# Designing a nanobody against a sesame dynein light chain

The target is dynein light chain from Sesamum, or possibly one domain of it: MSDYASITSAAQSRGKQVDVKLVEMKRDMMDDAINIAVDALSMFSVHQDVAEYMKKMFDKKHGAPWHCIVGHYFGSYVSHEKDSFIYFHVDNTAVLLYKSGVIVRG

The starting nanobody, numbered sequentially along its chain: QVQLQESGGGLVQAGGSLRLSCAASGSIDLSNPMTWYRQAPGKQREWVATMGKDGLTVYASSVEGRFTLSRDNAKNTVYLQMNSLKPEDTAVYYCNLLRSGIHYWGQGTQVTVSS

Co-folded model of the target and the binder:
């Protein structure tokens, strides 16, 4: 079982409260998602920019295609690949990140 | 403390190229994002490109395919190669290091693209 307390404590030392709601993801990938989200929320004021950044970083590091939704309130129900799903909060911001589907080349 | 210095800006014709440099006074490591932003007069700061953890590069859609990040660790320098420049690329370009929740900024370098 991943050590949520360790990850939450690291984010709290950076001034952020992280609450992992649901995860099906290996520890290193979960650490990436949380750390990139904390950085992205500091880099961008618009949630769509946060989502774009996270999706692009995950596509590059963990293989496309990833999807990311960022907001305060939303319902979701998605299909995802094995070990490729996380839903968490950074303070009052919800982040959904998952891998699903095939790359469509235009 | 980290100090950042941009250089390489200038005046260039549309379709031309420039290479911006961001030199750091301390060691740059791959554990912290290094980002280029740009700001045109009267507009909000716009994300351009980031070299993130492990040296991975991601780009804003407006520049993807035209701009390329690279790094020279021996010189503590990150480069932004800007090809196929357009007048809408005209802006002051800033480099940024995000370290432990703190942003470190350079002073900026002006890029002007004429038609």
């Amino acid at each position: 079982m991943s050590d949520y307390a360790s990850i939450t404590s690291a984010a709290q030392s950076r001034g952020k409260q992280v609450d992992v709601k649901l995860v099906e993801m290996k520890r290193d990938m979960m650490d990436d998602a949380i750390n990139i989200a904390v950085d992205a929320l500091s880099m961008f004021s618009v949630h769509q920019d946060v989502a774009e950044y996270m999706k692009k970083m995950f596509d590059k590091k963990h293989g496309a295609p990833w999807h990311c939704i960022v907001g305060h309130y939303f319902g979701s129900y998605v299909s995802h690949e094995k070990d490729s799903f996380i839903y968490f909060h950074v303070d009052n911001t919800a982040v959904l990140l998952y891998k699903s589907g095939v790359i469509v080349r235009g | 403390q980290v100090q950042l210095q941009e250089s390489g800006g200038g005046l260039v014709q549309a379709g031309g190229s420039l290479r911006l440099s961001c030199a750091a006074s301390g060691s740059i490591d791959l554990s912290n994002p290094m980002t280029w932003y740009r700001q045109a007069p009267g507009k909000q700061r716009e994300w351009v490109a980031t070299m993130g953890k492990d040296g991975l590069t991601v780009y804003a859609s407006s520049v993807e395919g035209r701009f390329t990040l690279s790094r020279d660790n021996a010189k503590n320098t990150v480069y932004l190669q800007m090809n196929s420049l357009k007048p809408e690329d005209t802006a002051v370009y800033y480099c940024n290091l995000l370290r432990s929740g703190i942003h470190y900024w350079g002073q900026g370098t002006q890029v002007t693209v004429s038609s």

All structures, and all judgments of whether binding rises, falls or holds steady, come from computation rather than measurement.

## Trial 1: V58Y

V58Y is predicted to weaken binding greatly. In the parent sequence, Val58 in the nanobody's CDR2 loop rests against Tyr53, Lys56 and Met57 of a target helix. The tyrosine variant has no reliably modelled binding arrangement, so its contacts are unknown. A plausible inference is that a space suited to a compact valine cannot take an aromatic ring.

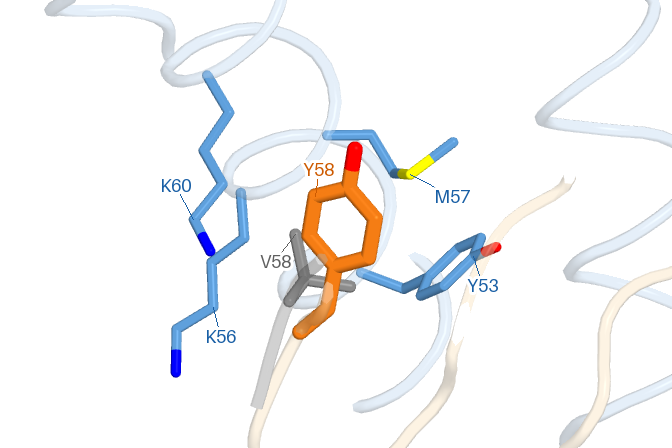
V58Y beside target Tyr53, Lys56, Met57 and Lys60, with the old side chain in gray, the new one in orange and target residues in blue. Here and below, any dashes link polar atoms that lie close in one sampled model; the text follows the consensus of the predictions, so the two can differ.

## Trial 2: V58R

With V58R, predicted binding is much weaker, and the nanobody's placement on the target is uncertain. Arginine is far longer than valine and would bring a positive charge near target Lys56. Crowding and repulsion could both contribute. The parent sequence keeps Val58.

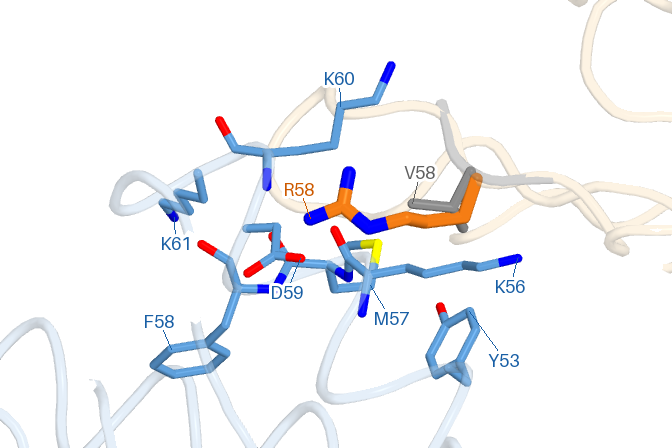
V58R laid onto the parent's pose, with target residues including Tyr53, Lys56, Met57 and Lys60.

## Trial 3: D54S/L56V/Y59L

The CDR2 combination D54S/L56V/Y59L leaves predicted binding about unchanged and is not kept. Asp54 forms a salt bridge with target Lys61, whereas serine makes no lasting contact. Valine at nanobody position 56 reaches target Met57 and Lys60 as well as Lys61, which leucine already touches. Leu59 preserves the hydrogen bond to target Lys56, which comes from the nanobody's backbone and needs no tyrosine ring.

Elsewhere, the backbone of nanobody Ser61 gains a hydrogen bond to target Glu52, while nanobody His103 loses its packing against target Met43. These gains and losses may cancel, or each may matter little.

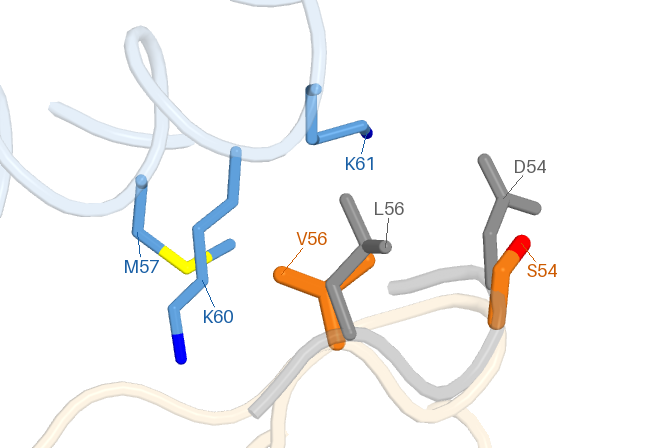
L56V and D54S with target Met57, Lys60 and Lys61.

## Trial 4: D54Q

D54Q is predicted to be tolerated but brings no clear gain, so the parent sequence stands. Neutral glutamine replaces the salt bridge to target Lys61 with a hydrogen bond, and neighboring nanobody Lys53 picks up a salt bridge to target Asp39. A negative charge at position 54 appears dispensable, although the new charge pair may be compensating.

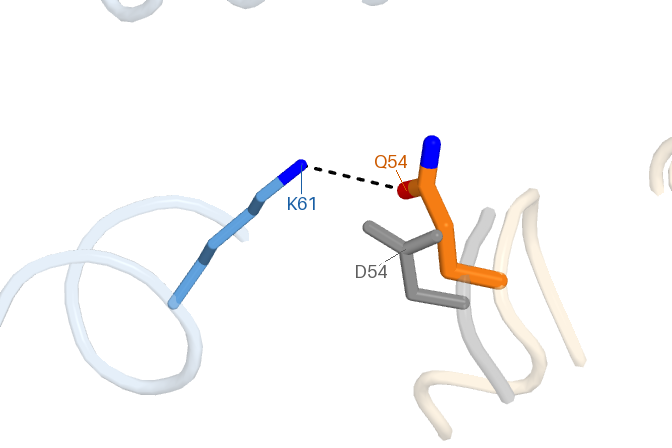
D54Q with target Lys61.

## Trial 5: H103N

Predicted binding is stronger with H103N, which becomes the parent sequence. His103, in CDR3, hydrogen bonds to both the backbone and side chain of target Ser42 and leans on Met43. Asparagine retains only the bond to the Ser42 backbone, while nanobody Leu98 now also packs against Ser42.

The substituted residue thus makes fewer contacts in a design that fares better. Perhaps the smaller amide supplies the useful hydrogen bond while letting CDR3 settle more comfortably against the helix.

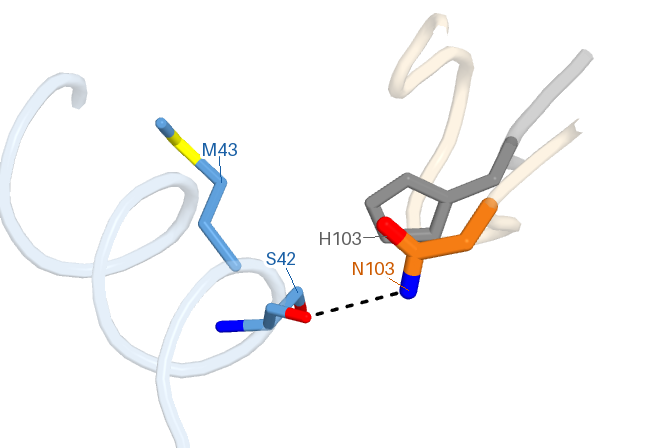
H103N with target Ser42 and Met43.

## Trial 6: P33Y/L56F/L98H

P33Y/L56F/L98H is predicted to weaken binding and is set aside. In CDR1, Pro33 touches only target Met43; tyrosine adds packing with Asp39 and Tyr53 and a hydrogen bond to Asp39. Phenylalanine at nanobody position 56 adds target Lys60 to the Met57 and Lys61 that leucine touches in the current parent. In CDR3, histidine keeps Leu98's contacts with target Ser42 and Met43 but loses Asp39.

The added contacts do not explain the decline. The larger rings may fit awkwardly, or polar histidine may be a poor replacement for leucine, but the effects cannot be separated.

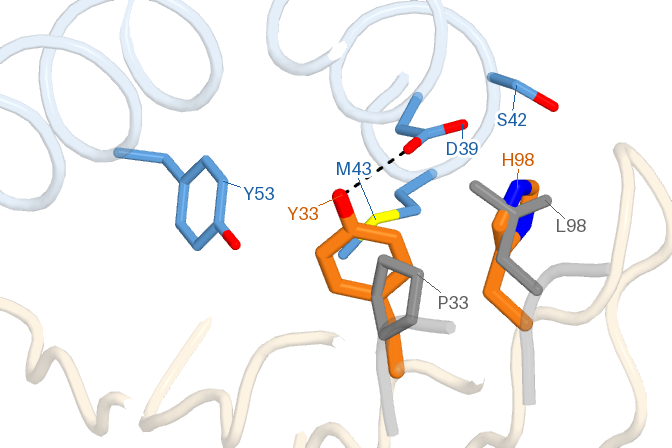
L98H and P33Y with target Asp39, Ser42, Met43 and Tyr53.

## Trial 7: G52N

Predicted binding is essentially unchanged by G52N, and the parent sequence stays. Gly52 in CDR2 only grazes target Tyr53 and Met57, while asparagine rests against Met57. There seems to be room for a side chain here, though a polar amide may gain little from a nonpolar methionine.

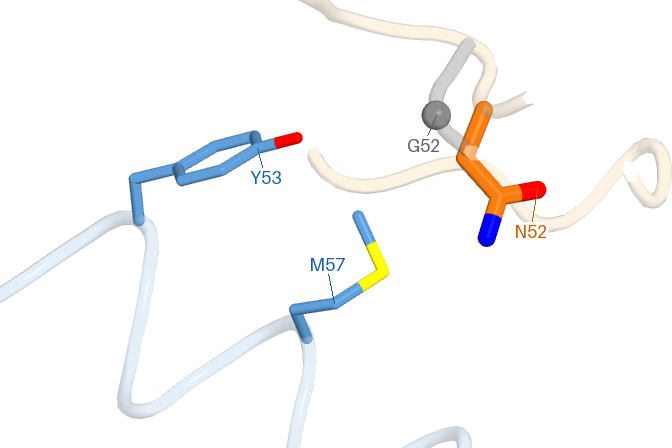
G52N with target Tyr53 and Met57.

## Trial 8: P33I/D54E/L56I

With P33I/D54E/L56I, predicted binding is improved, and all three substitutions join H103N in the parent sequence. Ile33 keeps proline's contact with target Met43 and extends to Asp39. Glu54 preserves the salt bridge to target Lys61 on a longer side chain. Ile56 covers target Lys60 along with Met57 and Lys61, a sensible match because lysine has a hydrocarbon stem beneath its charged tip.

The gain comes even though nanobody Lys53 now lies near the like-charged target Arg14. Broader packing from moderately sized side chains may be responsible, but no single substitution can take the credit.

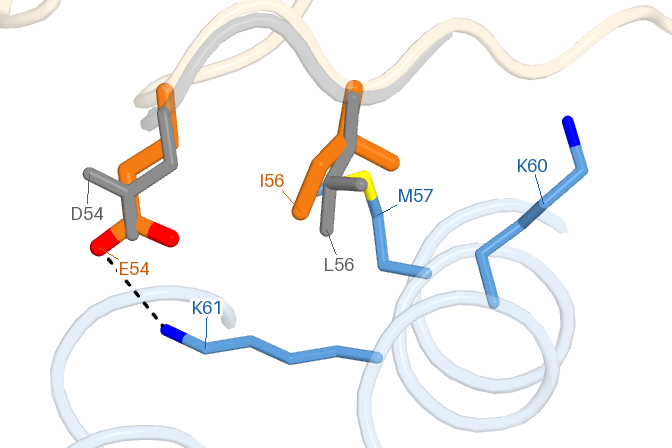
L56I and D54E with target Met57, Lys60 and Lys61.

## Trial 9: I33V/L98Y/N103R

I33V/L98Y/N103R is predicted to be highly damaging and is discarded. The shorter Val33 holds on to target Met43 but no longer reaches Asp39. Tyr98 touches target Asp39 and Ser42 but gives up leucine's contact with Met43. Arg103 keeps the hydrogen bond to the Ser42 backbone, adds another to the Met43 backbone and packs against that residue. Nanobody Thr50, meanwhile, loses contact with Met43.

One reading is that two bulky CDR3 side chains disturb the fit around this methionine, and arginine's extra contacts cannot make up for it.

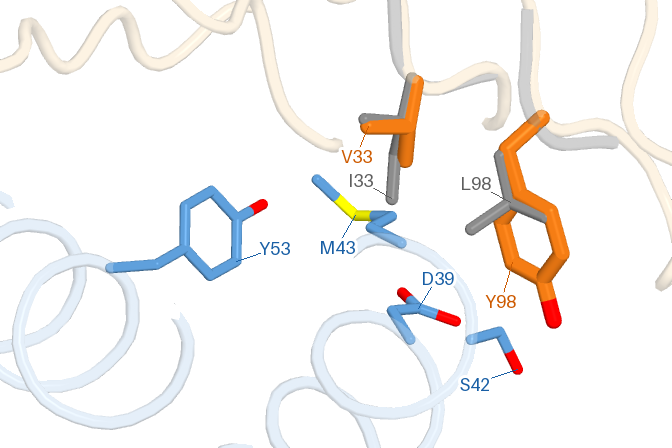
L98Y and I33V with target Asp39, Ser42, Met43 and Tyr53.

## Trial 10: I33L/T57G/Y59S

Predicted binding is reduced by I33L/T57G/Y59S, so the parent sequence is retained. Leu33 touches target Asp39 but loses isoleucine's contact with Met43. In CDR2, Gly57 and Ser59 maintain the backbone hydrogen bonds to target Lys60 and Lys56, respectively, and nanobody Val58 gains contact with Lys60.

The lost methionine packing is one candidate cause. Glycine and serine might also support the CDR2 backbone less well than threonine and tyrosine, even with the hydrogen bonds intact.

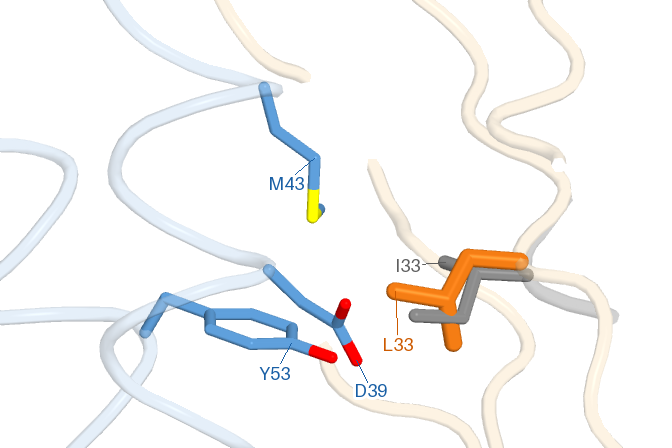
I33L with target Asp39, Met43 and Tyr53.

## Trial 11: T50W/I56D/Y59E

T50W/I56D/Y59E is predicted to weaken binding sharply, and no dependable pose emerges. In the parent sequence, which is kept, Thr50 of CDR2 sits against target Met43 and Tyr53, where tryptophan may be too large. Aspartate removes the nonpolar surface that Ile56 offers to target Met57 and the lysine stems. Glu59 could in principle keep the backbone bond to target Lys56. Adding acids near lysines does not rescue this combination, though the main culprit is unknown.

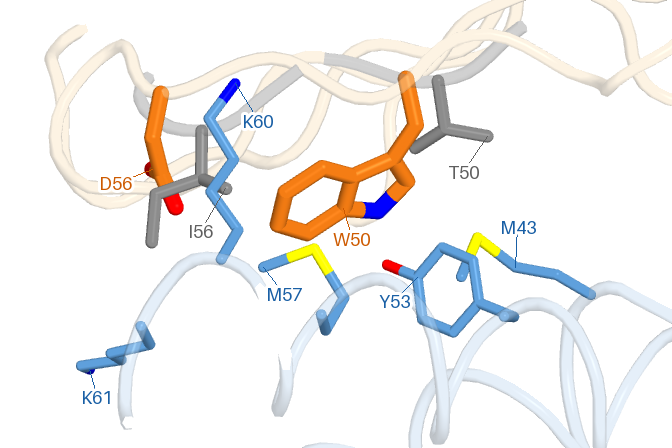
T50W and I56D with target Met43, Tyr53, Met57, Lys60 and Lys61.

## Trial 12: V58L

With V58L, predicted binding is weaker, and valine stays. Leucine retains the contacts with target Tyr53, Lys56 and Met57 and adds Lys60, so lost contacts are not the explanation. Together with the tyrosine and arginine results, this suggests a tight site where even one extra carbon, or a shifted branch point, carries a cost.

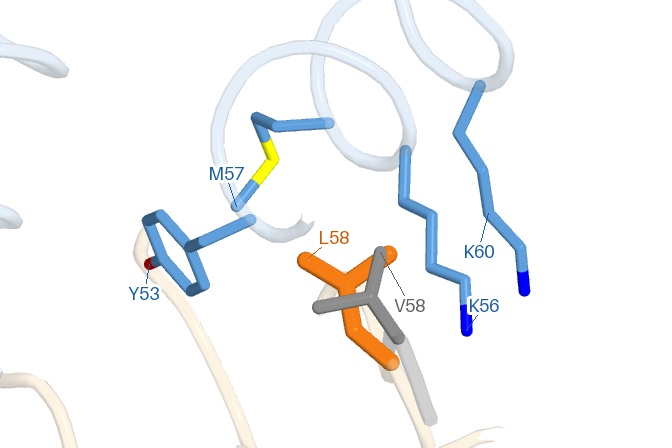
V58L with target Tyr53, Lys56, Met57 and Lys60.

## Trial 13: T50R/I56W/V58D

Predicted binding is greatly reduced by T50R/I56W/V58D, which yields no trustworthy pose and is dropped. Arginine and aspartate put charges where nanobody Thr50 and Val58 pack against target Tyr53 and the methionines, and burying a charge is usually costly. Tryptophan also puts a large ring where Ile56 meets target Met57, Lys60 and Lys61. Any of these could disrupt the interface.

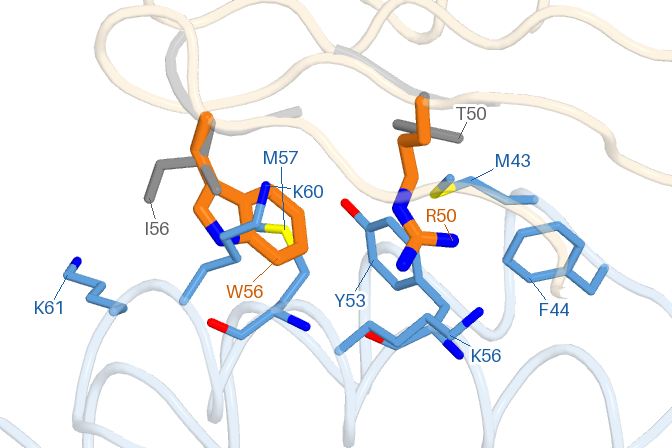
I56W and T50R laid onto the parent's pose, with target residues including Met43, Tyr53, Met57, Lys60 and Lys61.

## Trial 14: G52P

G52P is predicted to weaken binding and is not adopted. Proline packs against target Met57, which glycine only brushes, but nanobody Ile56 loses its own contact with that methionine. Since asparagine is tolerated at position 52, the likelier problem is proline's constrained backbone, which may reshape the CDR2 turn.

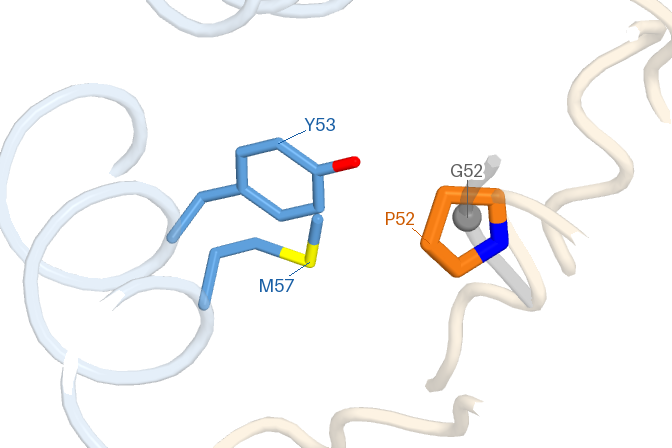
G52P with target Tyr53 and Met57.

## Trial 15: E54W/I56W/V58Y

With E54W/I56W/V58Y, predicted binding is far weaker, and the parent sequence is unchanged. The variant cannot be placed on the target with confidence. Large aromatic rings replace Glu54, the salt-bridge partner of target Lys61, and the compact Ile56 and Val58 that flank target Met57. V58Y alone is predicted to be very damaging in the starting nanobody and could account for this result, so little can be concluded about the tryptophans.

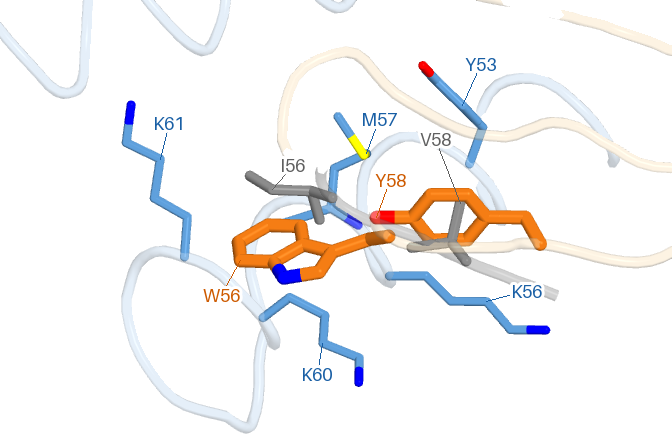
V58Y and I56W with target Tyr53, Lys56, Met57, Lys60 and Lys61.

## Trial 16: T57P

T57P leaves predicted binding about the same and is not carried forward. Like threonine, proline at this CDR2 position makes a backbone hydrogen bond to target Lys60. Proline has no backbone NH, so the bond presumably uses its carbonyl oxygen. The backbone here seems able to accommodate the ring.

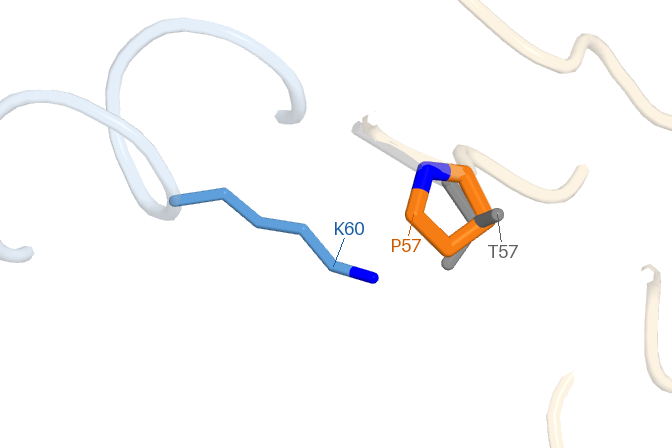
T57P with target Lys60.

## The resulting design

The best design carries P33I/D54E/L56I/H103N. Its predicted binding is much stronger than that of the starting nanobody, and its interface is modelled with confidence.

Its sequence is: QVQLQESGGGLVQAGGSLRLSCAASGSIDLSNIMTWYRQAPGKQREWVATMGKEGITVYASSVEGRFTLSRDNAKNTVYLQMNSLKPEDTAVYYCNLLRSGINYWGQGTQVTVSS

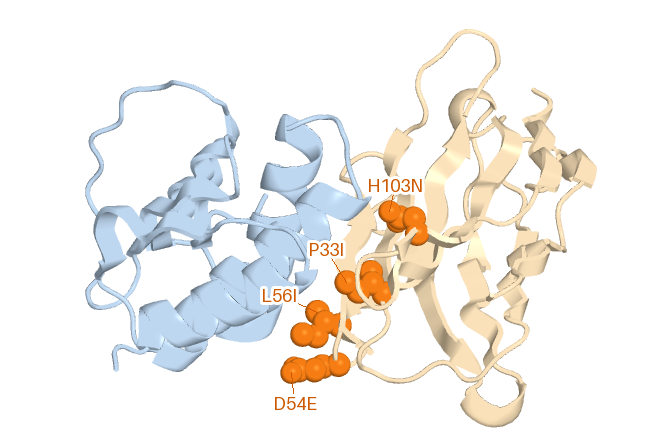
The whole final complex, with the target in pale blue, the nanobody in pale orange and side chains that differ from the start as orange spheres.

## What this target wants from a binder

The predictions favor compact, uncharged side chains against target Met43, Tyr53 and Met57. The clearest case is nanobody Val58, where every larger replacement tested alone weakens predicted binding. Thr50 and Leu98 are also worth keeping, and isoleucine is favored at nanobody positions 33 and 56, although the evidence for these comes from combined substitutions. At position 103, a small asparagine bonded to the backbone of target Ser42 is preferred to histidine.

Around the target's lysines, the requirements look looser. Nanobody Glu54 pairs with target Lys61, but neutral glutamine serves about as well as the original aspartate. Nanobody positions 57 and 59 bond to target Lys60 and Lys56 through the backbone and keep those bonds with several different side chains.

The final model also includes contacts from nanobody residues that are never substituted, so their importance is untested. In the framework, Tyr37 bonds to the backbone of target Met43 and packs against Phe44, Trp47 covers target Phe44, Glu52 and Tyr53, Ser61 bonds to target Glu52 and Lys56, and Glu64 pairs with Lys56. In CDR2, Lys53 pairs with target Asp39 despite lying near Arg14.

The predictions argue against proline at nanobody position 52, against extra bulk at 58 and, less certainly, against large rings or charges at 50, 56 and 98. They favor a close fit to the target's helices over simply adding contacts.